Scientist: A tryptophan on one of the target's strands lies against the second helix of our minibinder. The target is a bacterial START-like domain-containing protein.

Its sequence is MEKQKFRLEFAMRSVPVSLLWSYISSATGLKEWFADAVSVAGKKYVFEWNGQEQCATVIGRRDGLSIRFRWDDETSRAYFEMSISVNEMTDDTTLIVTDYAEPDELDDSKELWETQVDTLRRAIGC

The starting binder is QELSRFFDLREAFRELGSQYGFHSARKIQRIFLRVQREFEKAGINDEEALYEEFVARLEKASEKKVEKFLRR

Here is the predicted structure of the unmutated complex.
């Protein structure tokens, strides 16, 4: 299980922080772009893609700023995280994604995030 | 909405995931998305060919997973 950490930044032009936070942290928001269906009970998140469920647990959270997940079937120290950064000079909002993938899956993993964030942008209207 | 009279993607994903020992719905989705985009770029809209390529990629990913396990 030799996974590599990677980080992506996505410009979220003219998106209020509170709105972006709701889309990356809540079941209602995440089901609009990240997964086909989402259910949440405490720290447990159940995501569904094409009828298949995959469970994650929140292992870190700073309300309005960041949320970190670990897949329940993960055997390494890998996690994924979504965080919000705001440029004080321009008020531009950036979605920062941190994730892990095996070396031969890095490009595909980045492409999936890019596709999902394109959907997020359309859902928000940016 | 992906309602196909010839292919039920939800059932196919479930069966293929179970058959090939995948426990990650996200990994299965990632493989499908890659095949879908490659076919789109090539101008190919043959659903049967897409499914066959998707299955082939799942089989290859399953073989690589078993190979990595056995090296331990």
């Amino acid at each position: 299980m030799e996974k590599q950490k990677f980080r992506l930044e996505f410009a979220m032009r003219s998106v209020p922080v509170s709105l972006l936070w709701s889309y990356i942290s809540s079941a209602t928001g995440l089901k609009e772009w990240f997964a086909d269906a989402v259910s949440v009970a405490g720290k447990k998140y159940v995501f569904e893609w094409n009828g298949q469920e995959q469970c994650a647990t929140v292992i870190g959270r700073r309300d309005g700023l960041s949320i970190r997940f670990r897949w329940d079937d993960e055997t390494s120290r890998a996690y994924f995280e979504m965080s919000i950064s705001v440029n004080e000079m321009t008020d531009d909002t950036t979605l920062i994604v941190t994730d892990y993938a095996e070396p031969d899956e890095l490009d595909d993993s980045k492409e999936l995030w890019e596709t999902q964030v394109d959907t997020l942008r359309r859902a928000i209207g940016c | 909405q992906e309602l196909s009279r010839f292919f039920d993607l939800r059932e196919a994903f479930r069966e293929l995931g179970s058959q090939y020992g995948f426990h990650s719905a996200r990994k299965i989705q990632r493989i499908f998305l890659r095949v879908q985009r490659e076919f789109e770029k090539a101008g190919i809209n043959d659903e049967e060919a897409l499914y066959e390529e998707f299955v082939a990629r799942l089989e290859k990913a399953s073989e690589k997973k078993v190979e990595k396990f056995l090296r331990r």

Colleague: All structures here are predictions, and each verdict on binding comes from calculation, not measurement. We compare each design with the template, the best binder so far.

Scientist: What does A25N do, early in helix 2?

Colleague: Predicted binding is essentially unchanged, so the template stays. Alanine rests against target Q52 and forms a backbone hydrogen bond with Q54. The larger asparagine only grazes Q54, and the binder shifts, making new contacts that may compensate.

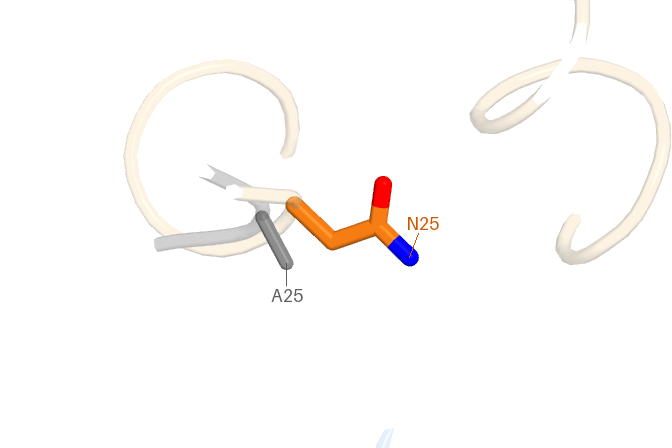
A25N, old side chain gray and new orange, with no target residue near enough to draw (blue in other close-ups). Only one of the repeated predictions is pictured each time, with dashes for its possible hydrogen bonds; a bond that most other predictions lack is treated as absent in the text.

Scientist: And R10A, R26L and L33F together?

Colleague: Computed binding goes down sharply, and the binder cannot be placed reliably. In the template, R10 pairs with target E48, L33 touches target L112 and T115, and R26 reaches among target F34, W49, W71 and L112 while hydrogen-bonding to Q116. Any of these edits could be responsible.

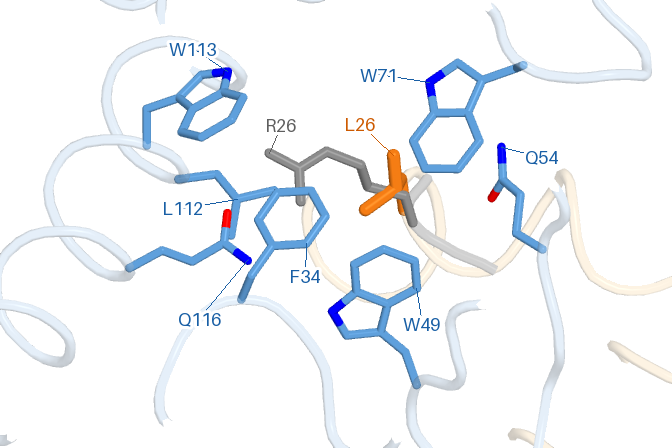
R26L with target F34, W49, W71 and L112.

Scientist: What about F13L, R26A and R72K?

Colleague: That design also scores far below the template, with an uncertain pose. F13 in helix 1 leans on target N50, while the terminal R72 has no steady partner. Replacing R26 is common to both triple designs, which is suggestive but isolates nothing.

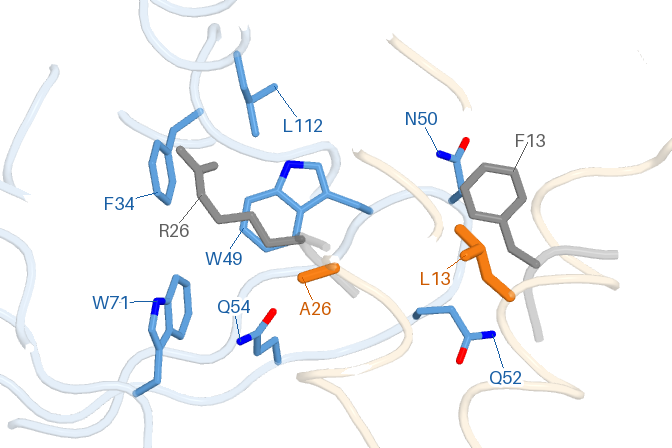
R26A and F13L on the template's pose, with target W49, N50, Q52 and W71.

Scientist: How does Q29I fare in helix 2?

Colleague: Predicted affinity falls. Glutamine lies against target W49 and hydrogen-bonds to N50. Isoleucine's side chain cannot make that bond, but without a dependable pose the cause stays open.

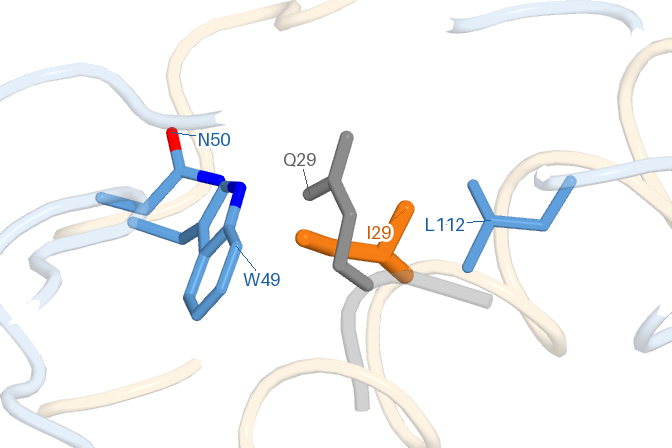
Q29I with target W49, N50 and L112.

Scientist: And K64R, in helix 3?

Colleague: Computed binding goes up, and this becomes the template. Lysine forms a salt bridge with target D104, whereas arginine only brushes it. Binder R10 gains contact with target G51, and binder K68 with target M1, but the contacts don't clearly explain the gain.

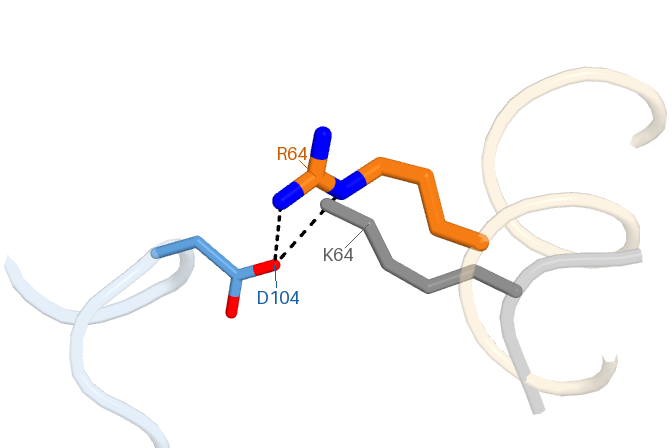
K64R with target D104.

Scientist: What happens with Q29F?

Colleague: It is less likely to bind, by the model, so it is dropped. Phenylalanine gives up glutamine's hydrogen bond to target N50, and the pose is too uncertain to show what the ring offers in return.

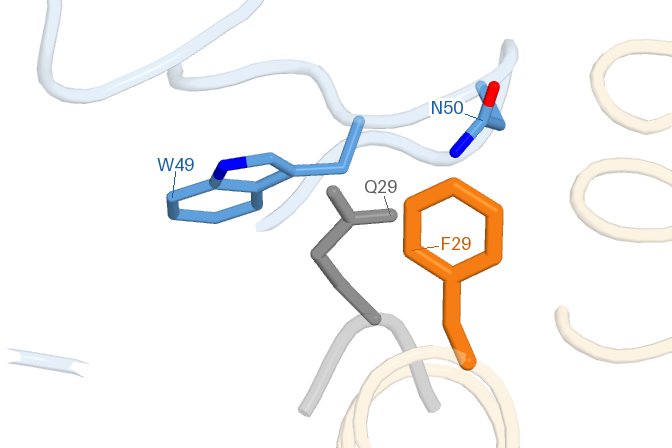
Q29F on the template's pose, with target W49 and N50.

Scientist: And R37Y, further along helix 2?

Colleague: It scores about level, and the template stands. Arginine pairs with target E111 and hydrogen-bonds to T115. Tyrosine instead lies against L112, T115 and Q116, and the binder shifts, losing helix 1 contacts with target E48 and N50. New packing may offset the lost polar bonds.

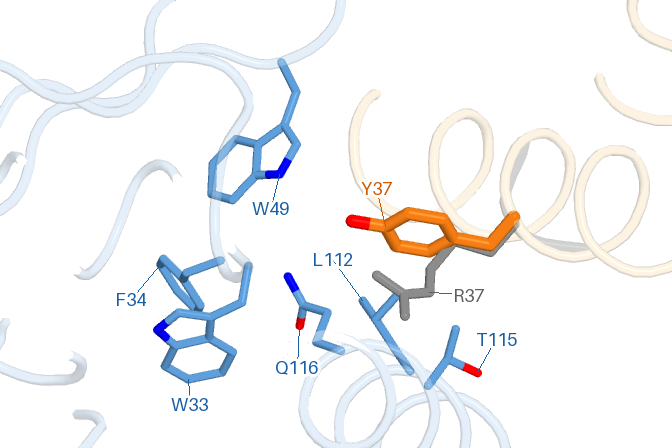
R37Y with target L112, T115 and Q116.

Scientist: What about combining F22I, Q29F and K68R?

Colleague: Predicted affinity rises greatly, and all three edits enter the template. Position 22, in a loop, has no steady target contact before or after. F29 nestles against target W49 and L112, a hydrophobic surface suited to a ring. R68 leaves target M1 but adds E105 to its salt bridges with E102 and D104. Binder R26 also gains a salt bridge to target D99 and contact with W113. Since Q29F alone lowers computed binding, its effect seems to depend on context, and no single edit can take the credit.

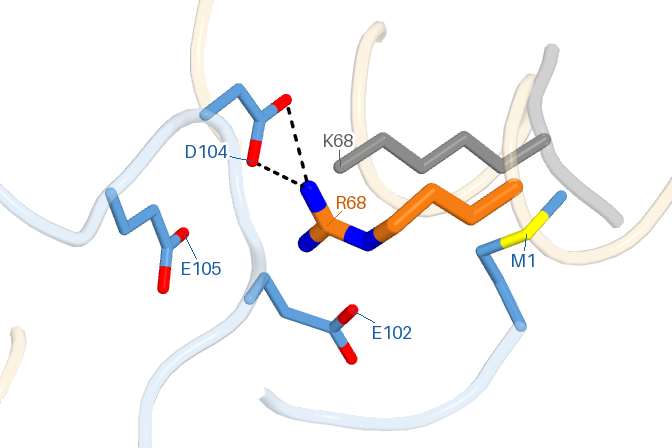
K68R with target M1, E102, D104 and E105.

Scientist: What does R26A do by itself?

Colleague: Computed binding goes down steeply, with no trustworthy pose. Arginine's long side chain lies among the target's aromatic rings and reaches D99 and Q116. Alanine can neither fill that pocket nor pair with its acid, which probably accounts for the loss.

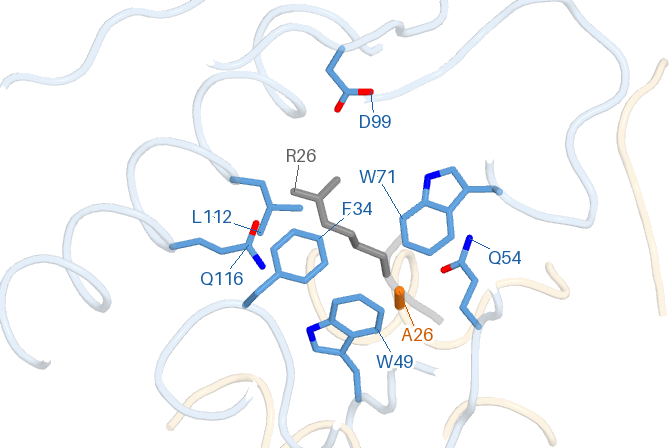
R26A on the template's pose, with target F34, W49, W71 and D99.

Scientist: And R26S?

Colleague: It scores far below the template, again without a settled placement. Serine is polar but short and uncharged, so a hydroxyl apparently cannot stand in for arginine's reach to target D99 and Q116.

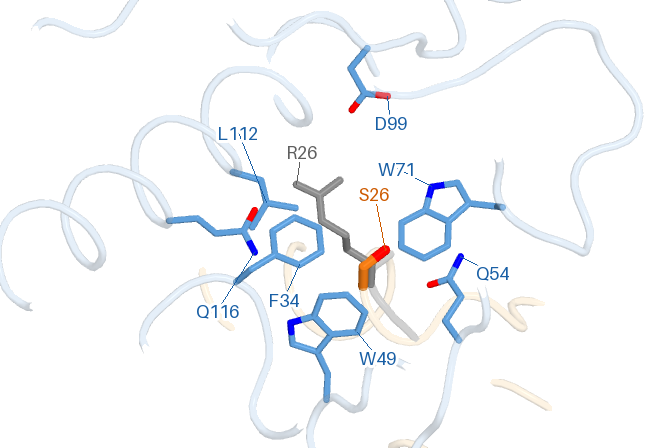
R26S on the template's pose, with target W49, D99 and Q116.

Scientist: How about R57L, in helix 3?

Colleague: Predicted binding is about the same, and the edit is not kept. Neither side chain has a steady target partner. Binder R34 trades its salt bridge to target E111 for contact with D108, at no evident cost.

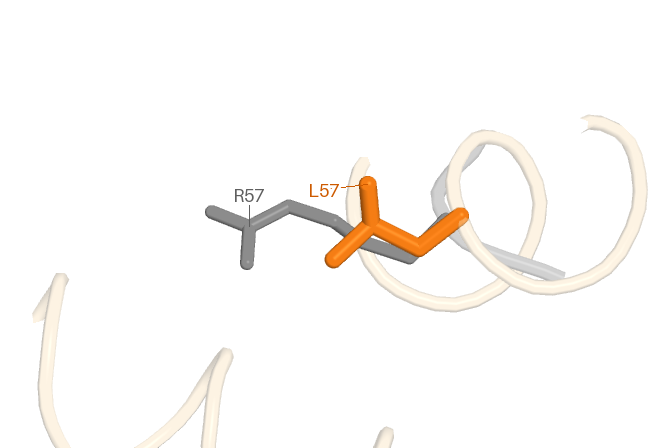
R57L, with no target residue near enough to draw.

Scientist: And I28L, in helix 2?

Colleague: Predicted binding is improved, making this the template. Isoleucine has no steady target contact, and leucine only skims target Q52, while binder F29 gains contact with target Q116. Leucine generally suits helices better, so the benefit may be indirect.

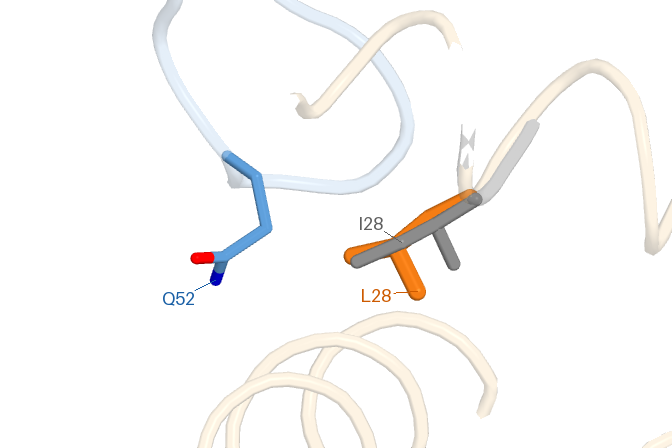
I28L with target Q52.

Scientist: What about L9M, R30M and R68I?

Colleague: Predicted affinity falls, so the template stays. M9 has a looser hold on target N50 than leucine does. M30 still lies along target E105, D108 and L112, but loses the salt bridge to E105 and the hydrogen bond to S109. I68 lets go of the acidic loop, and binder R26 loses target D99. Removing positive charges from an acidic surface is a plausible cause, though the edits can't be separated.

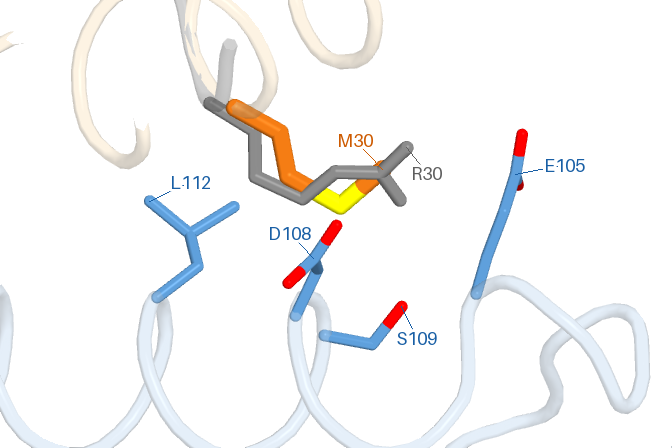
R30M with target E105, D108, S109 and L112.

Scientist: And F13L alone?

Colleague: It scores below the template. Phenylalanine spans target N50 and Q52, while leucine keeps only N50. Binder R26 also loses target D99 and W113, so the ring may help seat the whole binder.

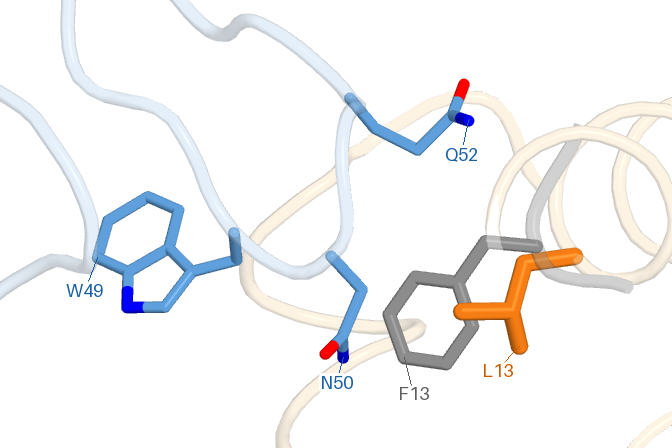
F13L with target W49, N50 and Q52.

Scientist: What does R26H give?

Colleague: Computed binding goes down, though less steeply than with alanine or serine. Histidine keeps the backbone bond to target Q54 and touches W49, W71 and L112, but misses F34, W113, D99 and Q116. A ring seems to fill part of the pocket without matching arginine's length and charge.

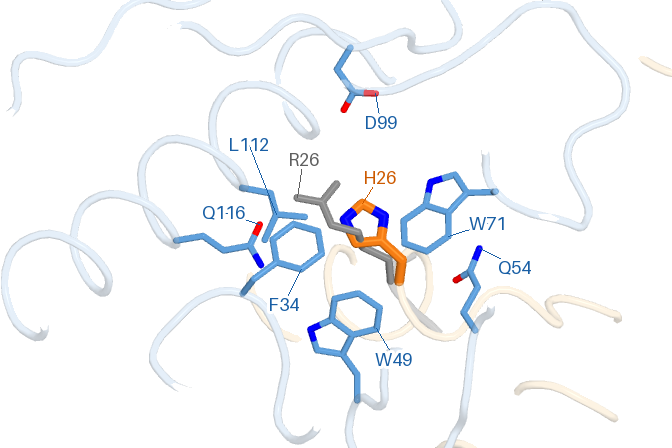
R26H with target W49, W71, D99 and Q116.

Scientist: And R68K, near the binder's end?

Colleague: Predicted affinity holds about steady, and arginine stays. Lysine keeps the salt bridges to target E102 and D104 and loses the one to E105, which appears dispensable.

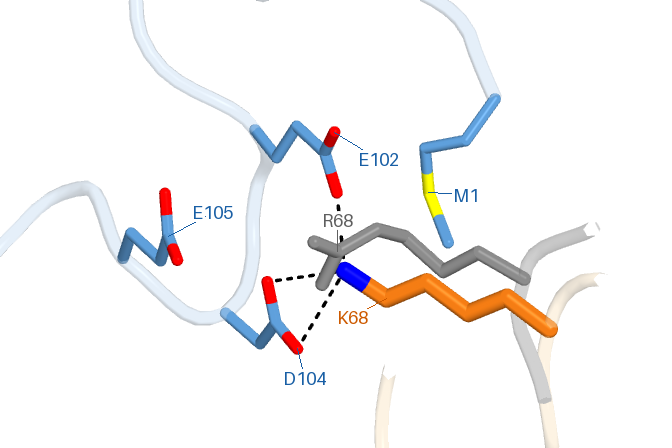
R68K with target E102, D104 and E105.

Scientist: How does F13R fare?

Colleague: It is much less likely to bind, by the model. Arginine touches target N50 but not Q52, and binder L9 loses N50. New contacts from binder R14, H23 and R64 don't make up for it. As with leucine, the flat ring is probably missed, though the contacts don't explain the larger drop.

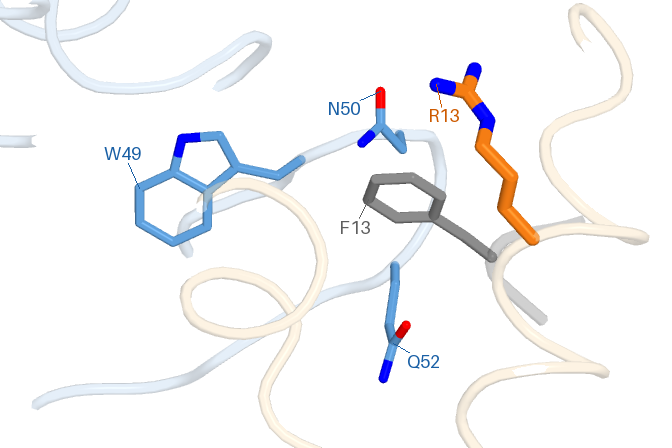
F13R with target W49, N50 and Q52.

Scientist: And R68M?

Colleague: Predicted binding is roughly unchanged, so the template is kept. Methionine touches target M1 and gives up the salt bridges to E102, D104 and E105. Those pairings evidently add little, perhaps because water competes for them.

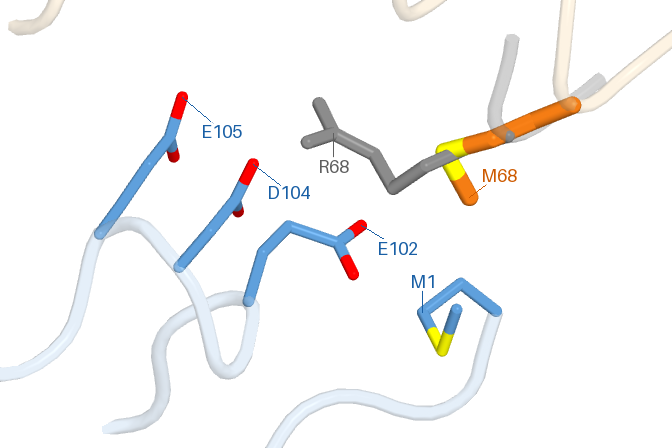
R68M with target M1, E102, D104 and E105.

Scientist: Which design is best overall?

Colleague: The one carrying F22I, I28L, Q29F, K64R and K68R. It scores far above the start, with a confidently predicted interface.

Its sequence is QELSRFFDLREAFRELGSQYGIHSARKLFRIFLRVQREFEKAGINDEEALYEEFVARLEKASERKVERFLRR

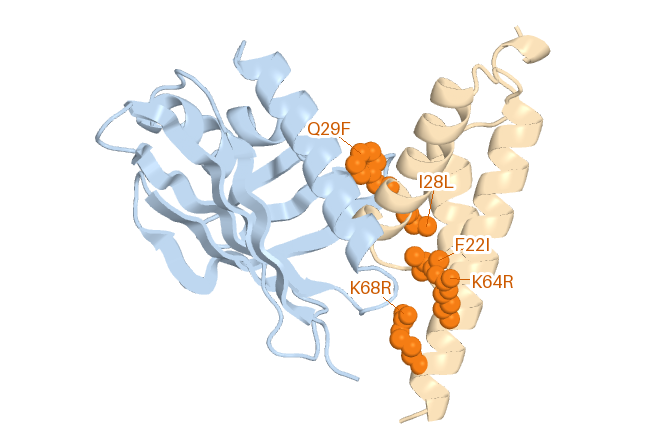
The final complex, target pale blue and binder pale orange, with side chains that differ from the start as orange spheres.

Scientist: So what does this target want from a binder?

Colleague: The predictions favor arginine at binder position 26, long enough to lie among target F34, W49, W71 and W113 and charged to meet D99. They favor phenylalanine at 13, across target N50 and Q52, and leucine at 28. Phenylalanine at 29 fits against target W49 and L112, but is favored only alongside other edits. Binder R30 faces target E105 and seems worth keeping, though it is never changed alone. Arginine scores above lysine at 64 for unclear reasons, while 37, 57 and 68 tolerate the single edits tried. Above all, the predictions argue against shortening the side chain at 26 or giving up the ring at 13.